# Recognition of a SUF system Fe-S cluster assembly regulator by a helical minibinder

A binder for this site on the gammaproteobacterial SUF system Fe-S cluster assembly regulator faced a mixed surface, with aliphatic and aromatic side chains lying among charged and polar ones. The chemical problem was to cover the nonpolar groups while compensating any polar groups stripped of water.

Target sequence: MRITRETDYALLVLTKLAVREEKLSASALAEICELNVSLVSKVLKLLVKAELLTSTRGIYGGYQLQRDPEEITLLEVIEAIEGPVAVNACNDMENPCDKAIVCTLAPHWRVINHKLYESFSEVTLKSLLGSAQDLRKLVE

Starting binder, 67 residues in three helices: SRAEEDDANLERVLRFMRRHFGMEASEEFKASVRRLDRQGDYEAAGKLIVRTFLDFLAERAEELRAQ

Predicted complex (target, then binder):
């Protein structure tokens, strides 16, 4: 299954920082993740802007997690990359309906949309680092 | 029609998942969701979508840990 979106790259970068528990440069992260450094730098800027990472300048500088992995939700990562996610379509939104997960013209799709939003909010960076079985239990 | 609207909503969800996570939905999965939706079992349809997403994430998480 190939991920081609910046959100997947963000998850990869975040998991490497969480596992290594150290400050890493954009170049080091690009090498570790086997990604283009320009792409990694773009993702890192978005993650710093969203306050998921801290950036320090200088020869001893780099990027590191600003919060514990258990405090970083999948929803926050998605929003850092794509901007606010309009899970409820077409209501009081600055975003176009095409960014909404599901249009609300069919009321029963609001139930499905809500379950997706809950899942994004319950999955954390720590959950992703845990066992596959633990992750699957979040649906139950 | 309602059926056409529901199919469009499913395609929007799948487009979102592909866009953000690269998750490709099988025709078998899509048929299962449509069947549950036509039967009015919306809770089961929603659970199937979320479970499929979490199964995909679990596979991706294993790949991330192996690197």
């Amino acid at each position: 299954m190939r991920i081609t979106r910046e959100t997947d790259y963000a998850l990869l970068v975040l998991t490497k920082l969480a596992v290594r528990e150290e400050k890493l440069s954009a170049s080091a992260l690009a090498e570790i993740c086997e990604l283009n450094v320009s792409l990694v730098s773009k993702v890192l800027k978005l993650l710093v802007k969203a306050e998921l990472l801290t950036s320090t300048r200088g020869i001893y500088g780099g990027y590191q997690l600003q919060r514990d992995p258990e405090e970083i939700t999948l929803l926050e990562v998605i929003e850092a990359i794509e901007g606010p996610v309009a899970v409820n379509a077409c209501n009081d939104m600055e975003n176009p309906c095409d960014k909404a997960i599901v249009c609300t013209l069919a009321p029963h799709w609001r139930v499905i949309n809500h379950k997706l939003y809950e899942s994004f909010s319950e999955v954390t960076l720590k959950s992703l680092l845990g066992s596959a079985q633990d992750l699957r239990k979040l649906v139950e | 029609s309602r059926a056409e609207e529901d199919d469009a909503n499913l395609e929007r969800v799948l487009r979102f998942m592909r866009r953000h996570f690269g998750m490709e939905a099988s025709e078998e999965f899509k048929a299962s969701v449509r069947r549950l939706d036509r039967q009015g079992d919306y809770e089961a349809a929603g659970k199937l979508i979320v479970r499929t997403f979490l199964d995909f994430l679990a596979e991706r998480a294993e790949e991330l840990r192996a690197q």

All structures and effects described here were predicted computationally, and none was measured. Each mutant was made from, and compared with, the best design so far, called the template.

## 1. Leu57→Arg + Arg60→Asp

In the binder's third helix, Leu57 grazed target Leu74, Leu128 and Leu135, while Arg60 formed a salt bridge with target Asp8. Due to this pair of substitutions, the predicted interaction was undermined, and the template stood. The mutant could not be placed reliably on the target. A charge among leucines and an acid facing Asp8 were both plausible liabilities, but neither was tested alone.

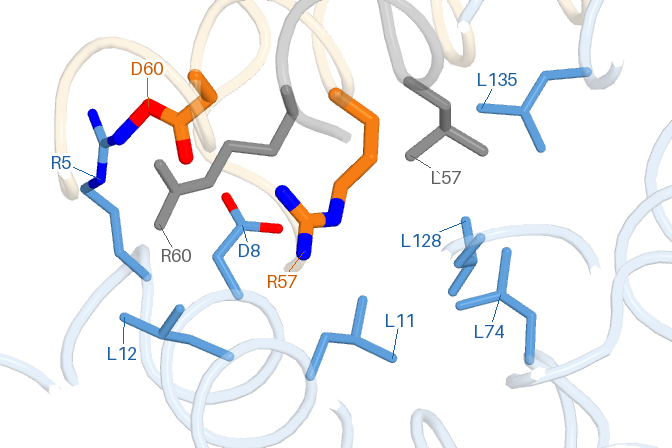
Leu57→Arg + Arg60→Asp near target Asp8, Leu74, Leu128 and Leu135, with old side chains gray, new ones orange and target residues blue. Only one of the repeated predictions is pictured each time, with dashes for its possible hydrogen bonds; the text follows the consensus of the predictions, so the two can differ.

## 2. Asp55→Ile

Asp55, in the third helix, paired with target Arg136. Introduced into this binder, isoleucine was a neutral change for predicted binding and was not kept. It lay against Arg136, so nonpolar contact may have offset the lost salt bridge.

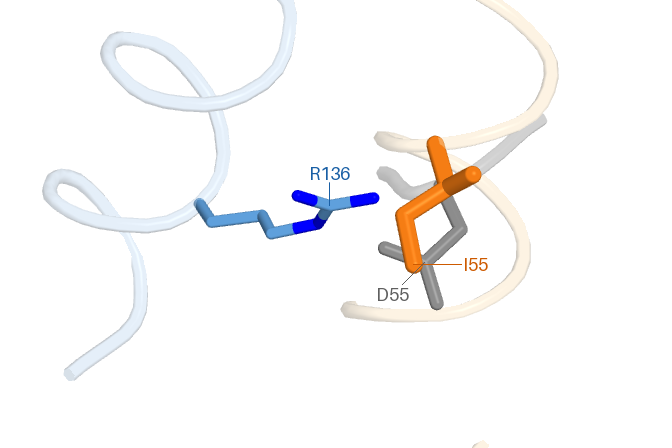
Asp55→Ile beside target Arg136.

## 3. Tyr42→Gln

Tyr42, early in the third helix, rested on target His108. The net result of glutamine was unaffected binding in the model, and tyrosine stayed. Gln42 met target Val111 instead, and contacts gained and lost elsewhere apparently balanced.

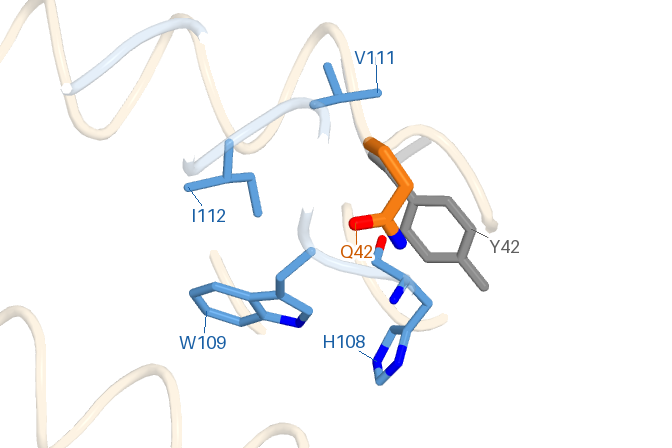
Tyr42→Gln among target His108, Trp109, Val111 and Ile112.

## 4. His20→Gln

His20, in the first helix, lay against target Glu82 and hydrogen-bonded to it. With glutamine in its place, the predicted interaction was reinforced, and this mutant became the template. Gln20 retained the Glu82 contacts, added packing and a hydrogen bond with target Thr7, and bonded backbone to backbone with target Asp8. Its flexible amide, both donor and acceptor, probably spanned these polar groups better than a rigid ring.

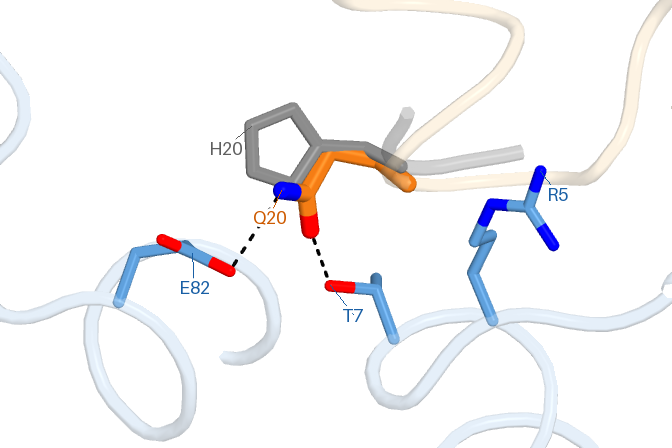
His20→Gln with target Arg5, Thr7 and Glu82.

## 5. Phe21→Gln

The neighboring Phe21 nestled among target Thr7, Leu11, Leu74 and Ile78. Placed here, glutamine was a setback for computed binding and was discarded. It only brushed target Arg5 and Asp8, and binder Gln20 lost its backbone bond to Asp8. A polar amide was presumably a poor replacement for a ring in this largely hydrophobic patch.

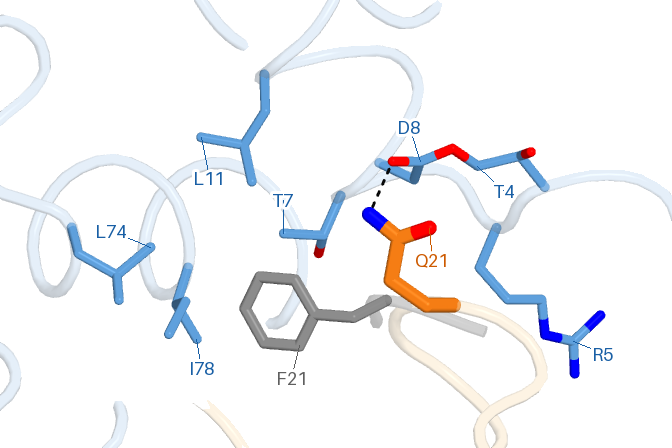
Phe21→Gln near target Thr7, Leu11, Leu74 and Ile78.

## 6. Gln20→Phe

Binder Gln20 hydrogen-bonded to target Thr7, Asp8 and Glu82. The verdict on phenylalanine was poorer predicted binding, so glutamine remained. The ring settled against target Ile78, but that contact seemingly could not repay the lost hydrogen bonds.

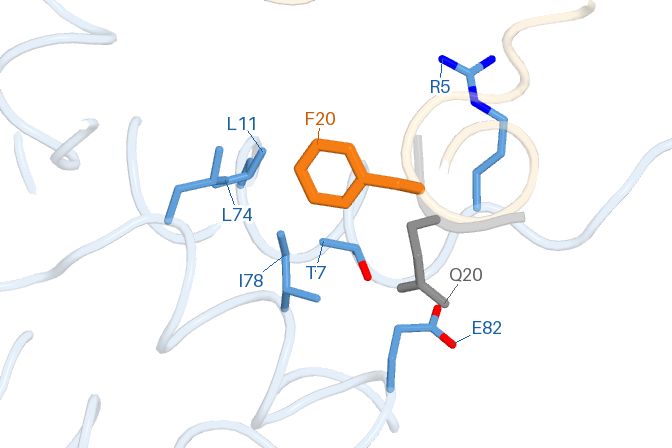
Gln20→Phe near target Thr7, Ile78 and Glu82.

## 7. Leu64→Trp

Leu64, late in the third helix, touched target Leu12. Owing to tryptophan, the modelled interaction was strengthened, and the substitution was carried forward. Trp64 spread across target Asp8, Leu11, Leu12 and Leu128 and hydrogen-bonded to Asp8, while its backbone bonded to target Lys16. The broad indole probably covered the leucine cluster more fully than leucine could.

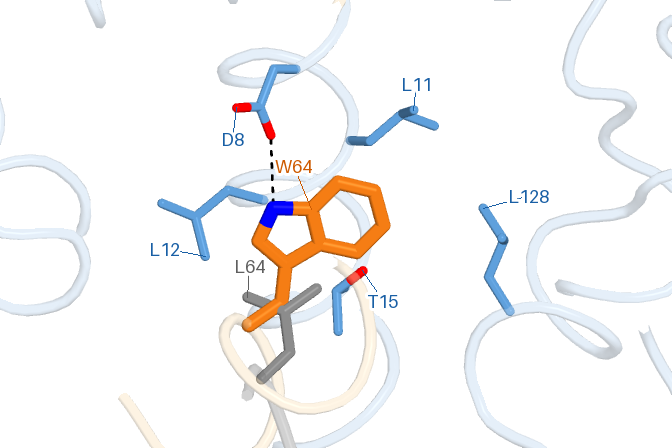
Leu64→Trp with target Asp8, Leu11, Leu12 and Leu128.

## 8. Gln20→Phe in the Trp64 template

Binder Gln20 still engaged target Thr7, Asp8 and Glu82. Introduced into this template, phenylalanine was a large setback for predicted binding and was dropped. The ring lay against Glu82 without the hydrogen bonds, and binder Trp64 lost its packing against target Asp8 and Leu128. Covering a carboxylate with a nonpolar ring, together with the disturbance at Trp64, may explain the heavier penalty.

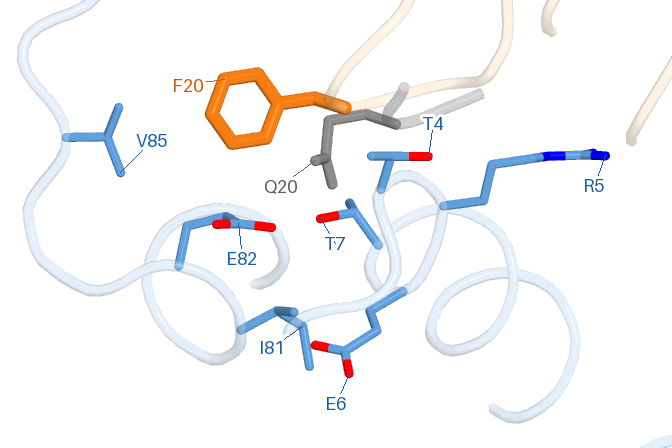
Gln20→Phe near target Thr7, Ile81, Glu82 and Val85.

## 9. Met17→Phe + Thr52→Glu

Met17, in the first helix, contacted target Phe120, whereas Thr52, in the third, had no lasting target partner. The net effect of the pair was improved binding in the prediction, and both entered the template. Phe17 also met Phe120, and Glu52 made no persistent contact. Packing between aromatic rings was a plausible cause, but the two contributions were never separated.

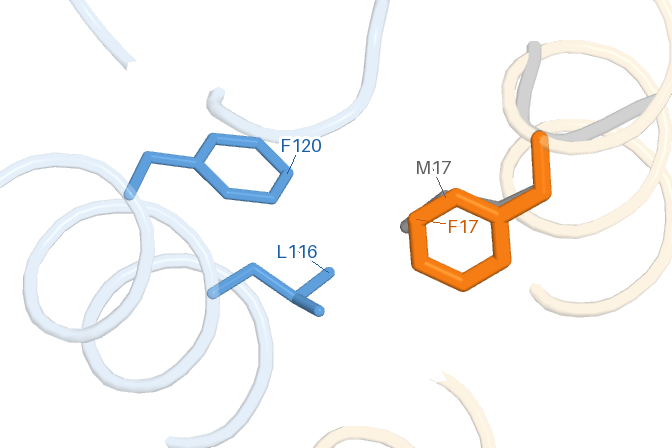
Met17→Phe beside target Leu116 and Phe120.

## 10. Arg19→His

Arg19, in the first helix, bonded backbone to backbone with target Arg5 and lay near the like charge of target Arg2. With histidine, the computed interaction was undisturbed, and the template was unchanged. The backbone bond, which needs no particular side chain, survived. Relieving the apparent repulsion brought no evident benefit.

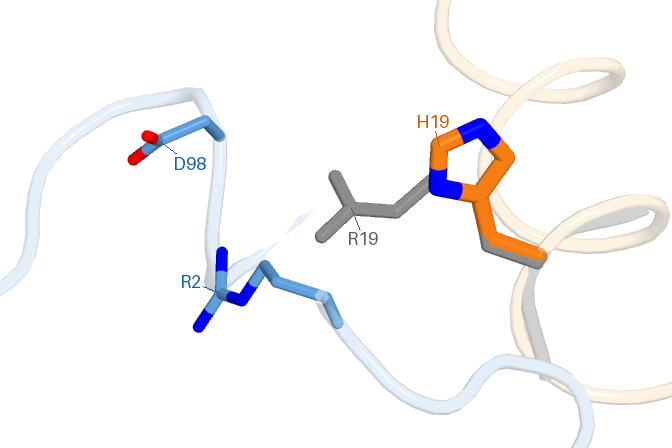
Arg19→His with target Arg2 and Asp98.

## 11. Gly46→Trp

Gly46, in the third helix, scarcely reached target Ile112 and Lys115. At this position, tryptophan was detrimental to predicted binding and was rejected. It pressed against both residues, but binder Arg2 and Asp6 lost packing against target His108, and Asp6 also against target Trp109. The added bulk may have wedged that part of the interface apart.

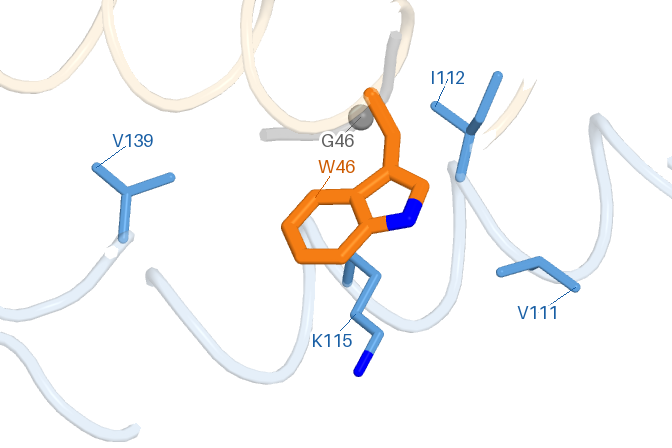
Gly46→Trp among target Val111, Ile112, Lys115 and Val139.

## 12. Lys47→His

Binder Lys47 lay along target Lys115 and Val139 and formed a salt bridge with target Glu140. On balance, histidine left modelled binding unaffected and was not adopted. It kept only the Val139 contact, suggesting that the salt bridge contributed little or that new contacts elsewhere compensated.

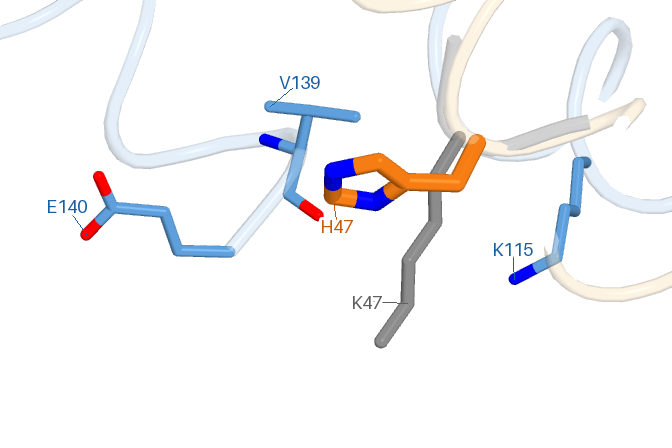
Lys47→His with target Lys115, Val139 and Glu140.

## 13. Asp37→Leu

Asp37, in the second helix, hydrogen-bonded to target Trp109. Due to leucine, the predicted interaction was reinforced, giving a new template. Leu37 and binder Tyr42 now both lay against Trp109, although binder Asp6 lost some packing. The indole was probably better served by a nonpolar neighbor than by a carboxylate, which is costly to remove from water.

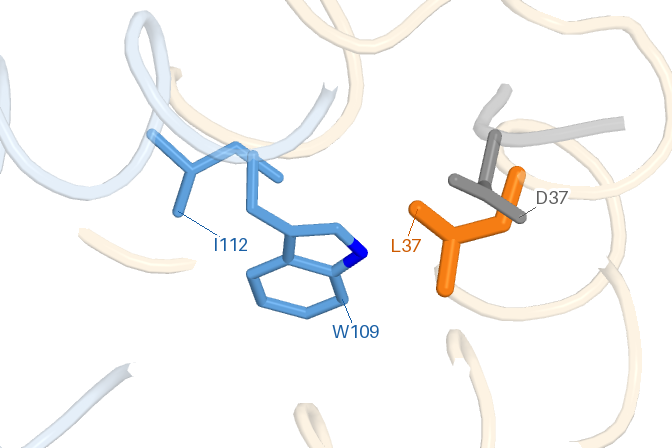
Asp37→Leu beside target Trp109 and Ile112.

## 14. Glu63→Gln

Glu63, in the third helix, had no stable contact with the target. In this binder, glutamine was neutral for computed binding and was not retained. It found no partner either, which probably explained why the charge mattered little.

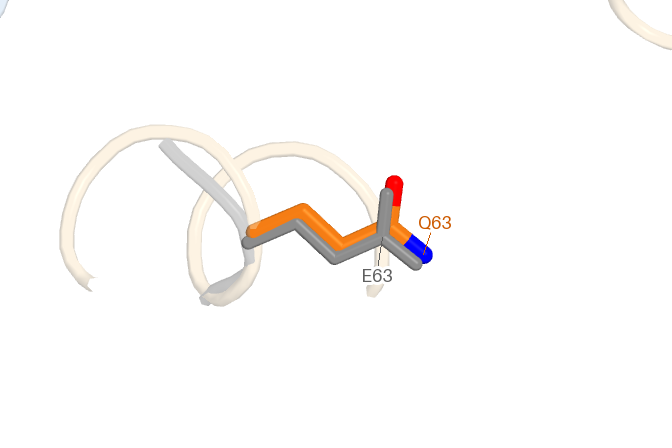
Glu63→Gln, with no target residue near enough to show.

## 15. Glu43→Ser

Glu43, in the third helix, lay against target Lys115 in a salt bridge. The verdict on serine was essentially unchanged predicted binding, and glutamate stayed. Ser43 only skimmed target Val111 and Lys115. The ion pair may have been worth little more than the hydration it replaced.

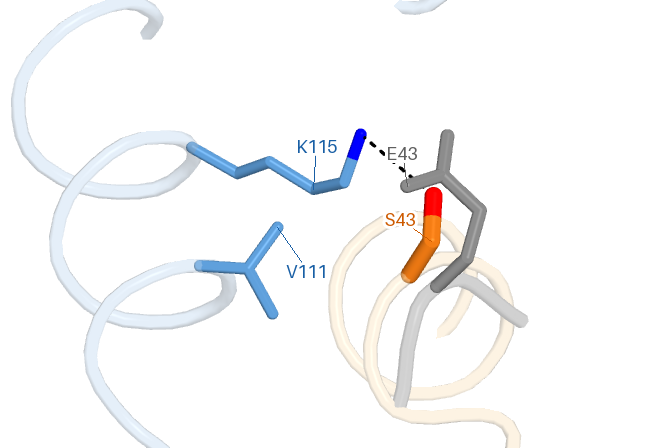
Glu43→Ser near target Val111 and Lys115.

## 16. Leu10→Pro + Gln20→Ser

In the first helix, Leu10 touched target Trp109, and Gln20 bonded to target Thr7, Asp8 and Glu82. Through these substitutions, the predicted interaction was severely undermined, and neither was kept. The binder shifted, and its Asp6 lost hydrogen bonds to target His108 and Trp109. Pro10 held no lasting contact, while Ser20 merely grazed target Ile78, Glu82 and Val85. Proline may have distorted the helix, and serine was probably too short to replace glutamine, but the blame could not be apportioned.

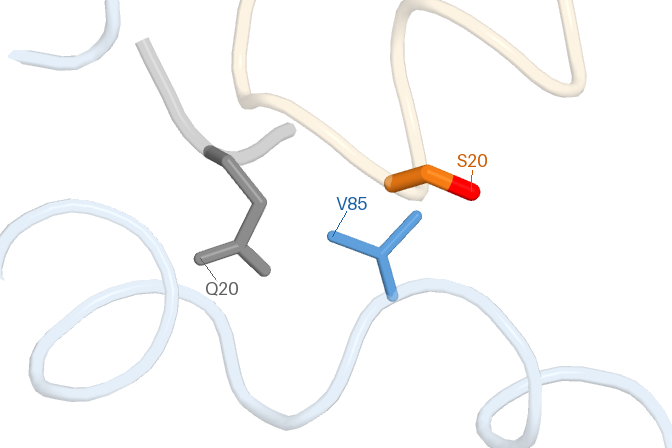
Gln20→Ser near target Val85, with the old binder overlaid on the new pose.

## The final design

The best design was mutant 13, which combined Met17→Phe + His20→Gln + Asp37→Leu + Thr52→Glu + Leu64→Trp. Its interface was modelled with confidence, and its predicted binding was far better than that of the starting binder.

Final sequence: SRAEEDDANLERVLRFFRRQFGMEASEEFKASVRRLLRQGDYEAAGKLIVREFLDFLAERAEEWRAQ

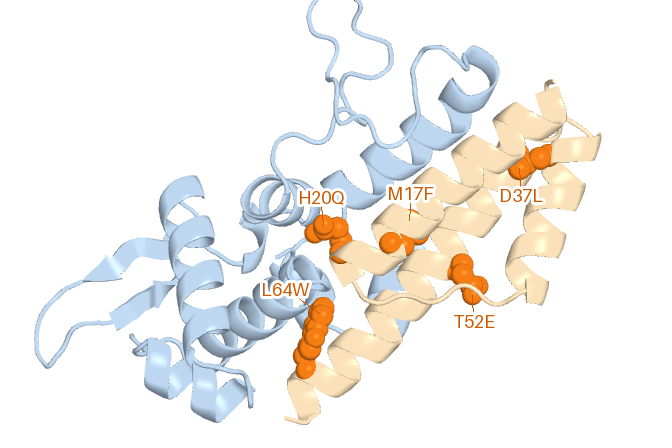
The final complex, with the target pale blue, the binder pale orange and side chains differing from the start as orange spheres.

## What the target asked of a binder

The predictions favored glutamine at binder position 20, hydrogen-bonding to target Thr7 and Glu82, beside a phenylalanine at 21 covering target Leu11, Leu74 and Ile78. They also favored tryptophan at binder position 64 over target Leu11, Leu12 and Leu128, and leucine at 37 against target Trp109. Binder Phe17, facing target Phe120, was favored in company with Glu52.

The salt bridges at binder positions 43, 47 and 55 were individually replaceable, and positions 19, 42 and 63 tolerated the substitutions tried. The predictions argued against a nonpolar ring at 20, a polar amide at 21 and great bulk at 46. They also disfavored two combinations: arginine at 57 with aspartate at 60, and proline at 10 with serine at 20.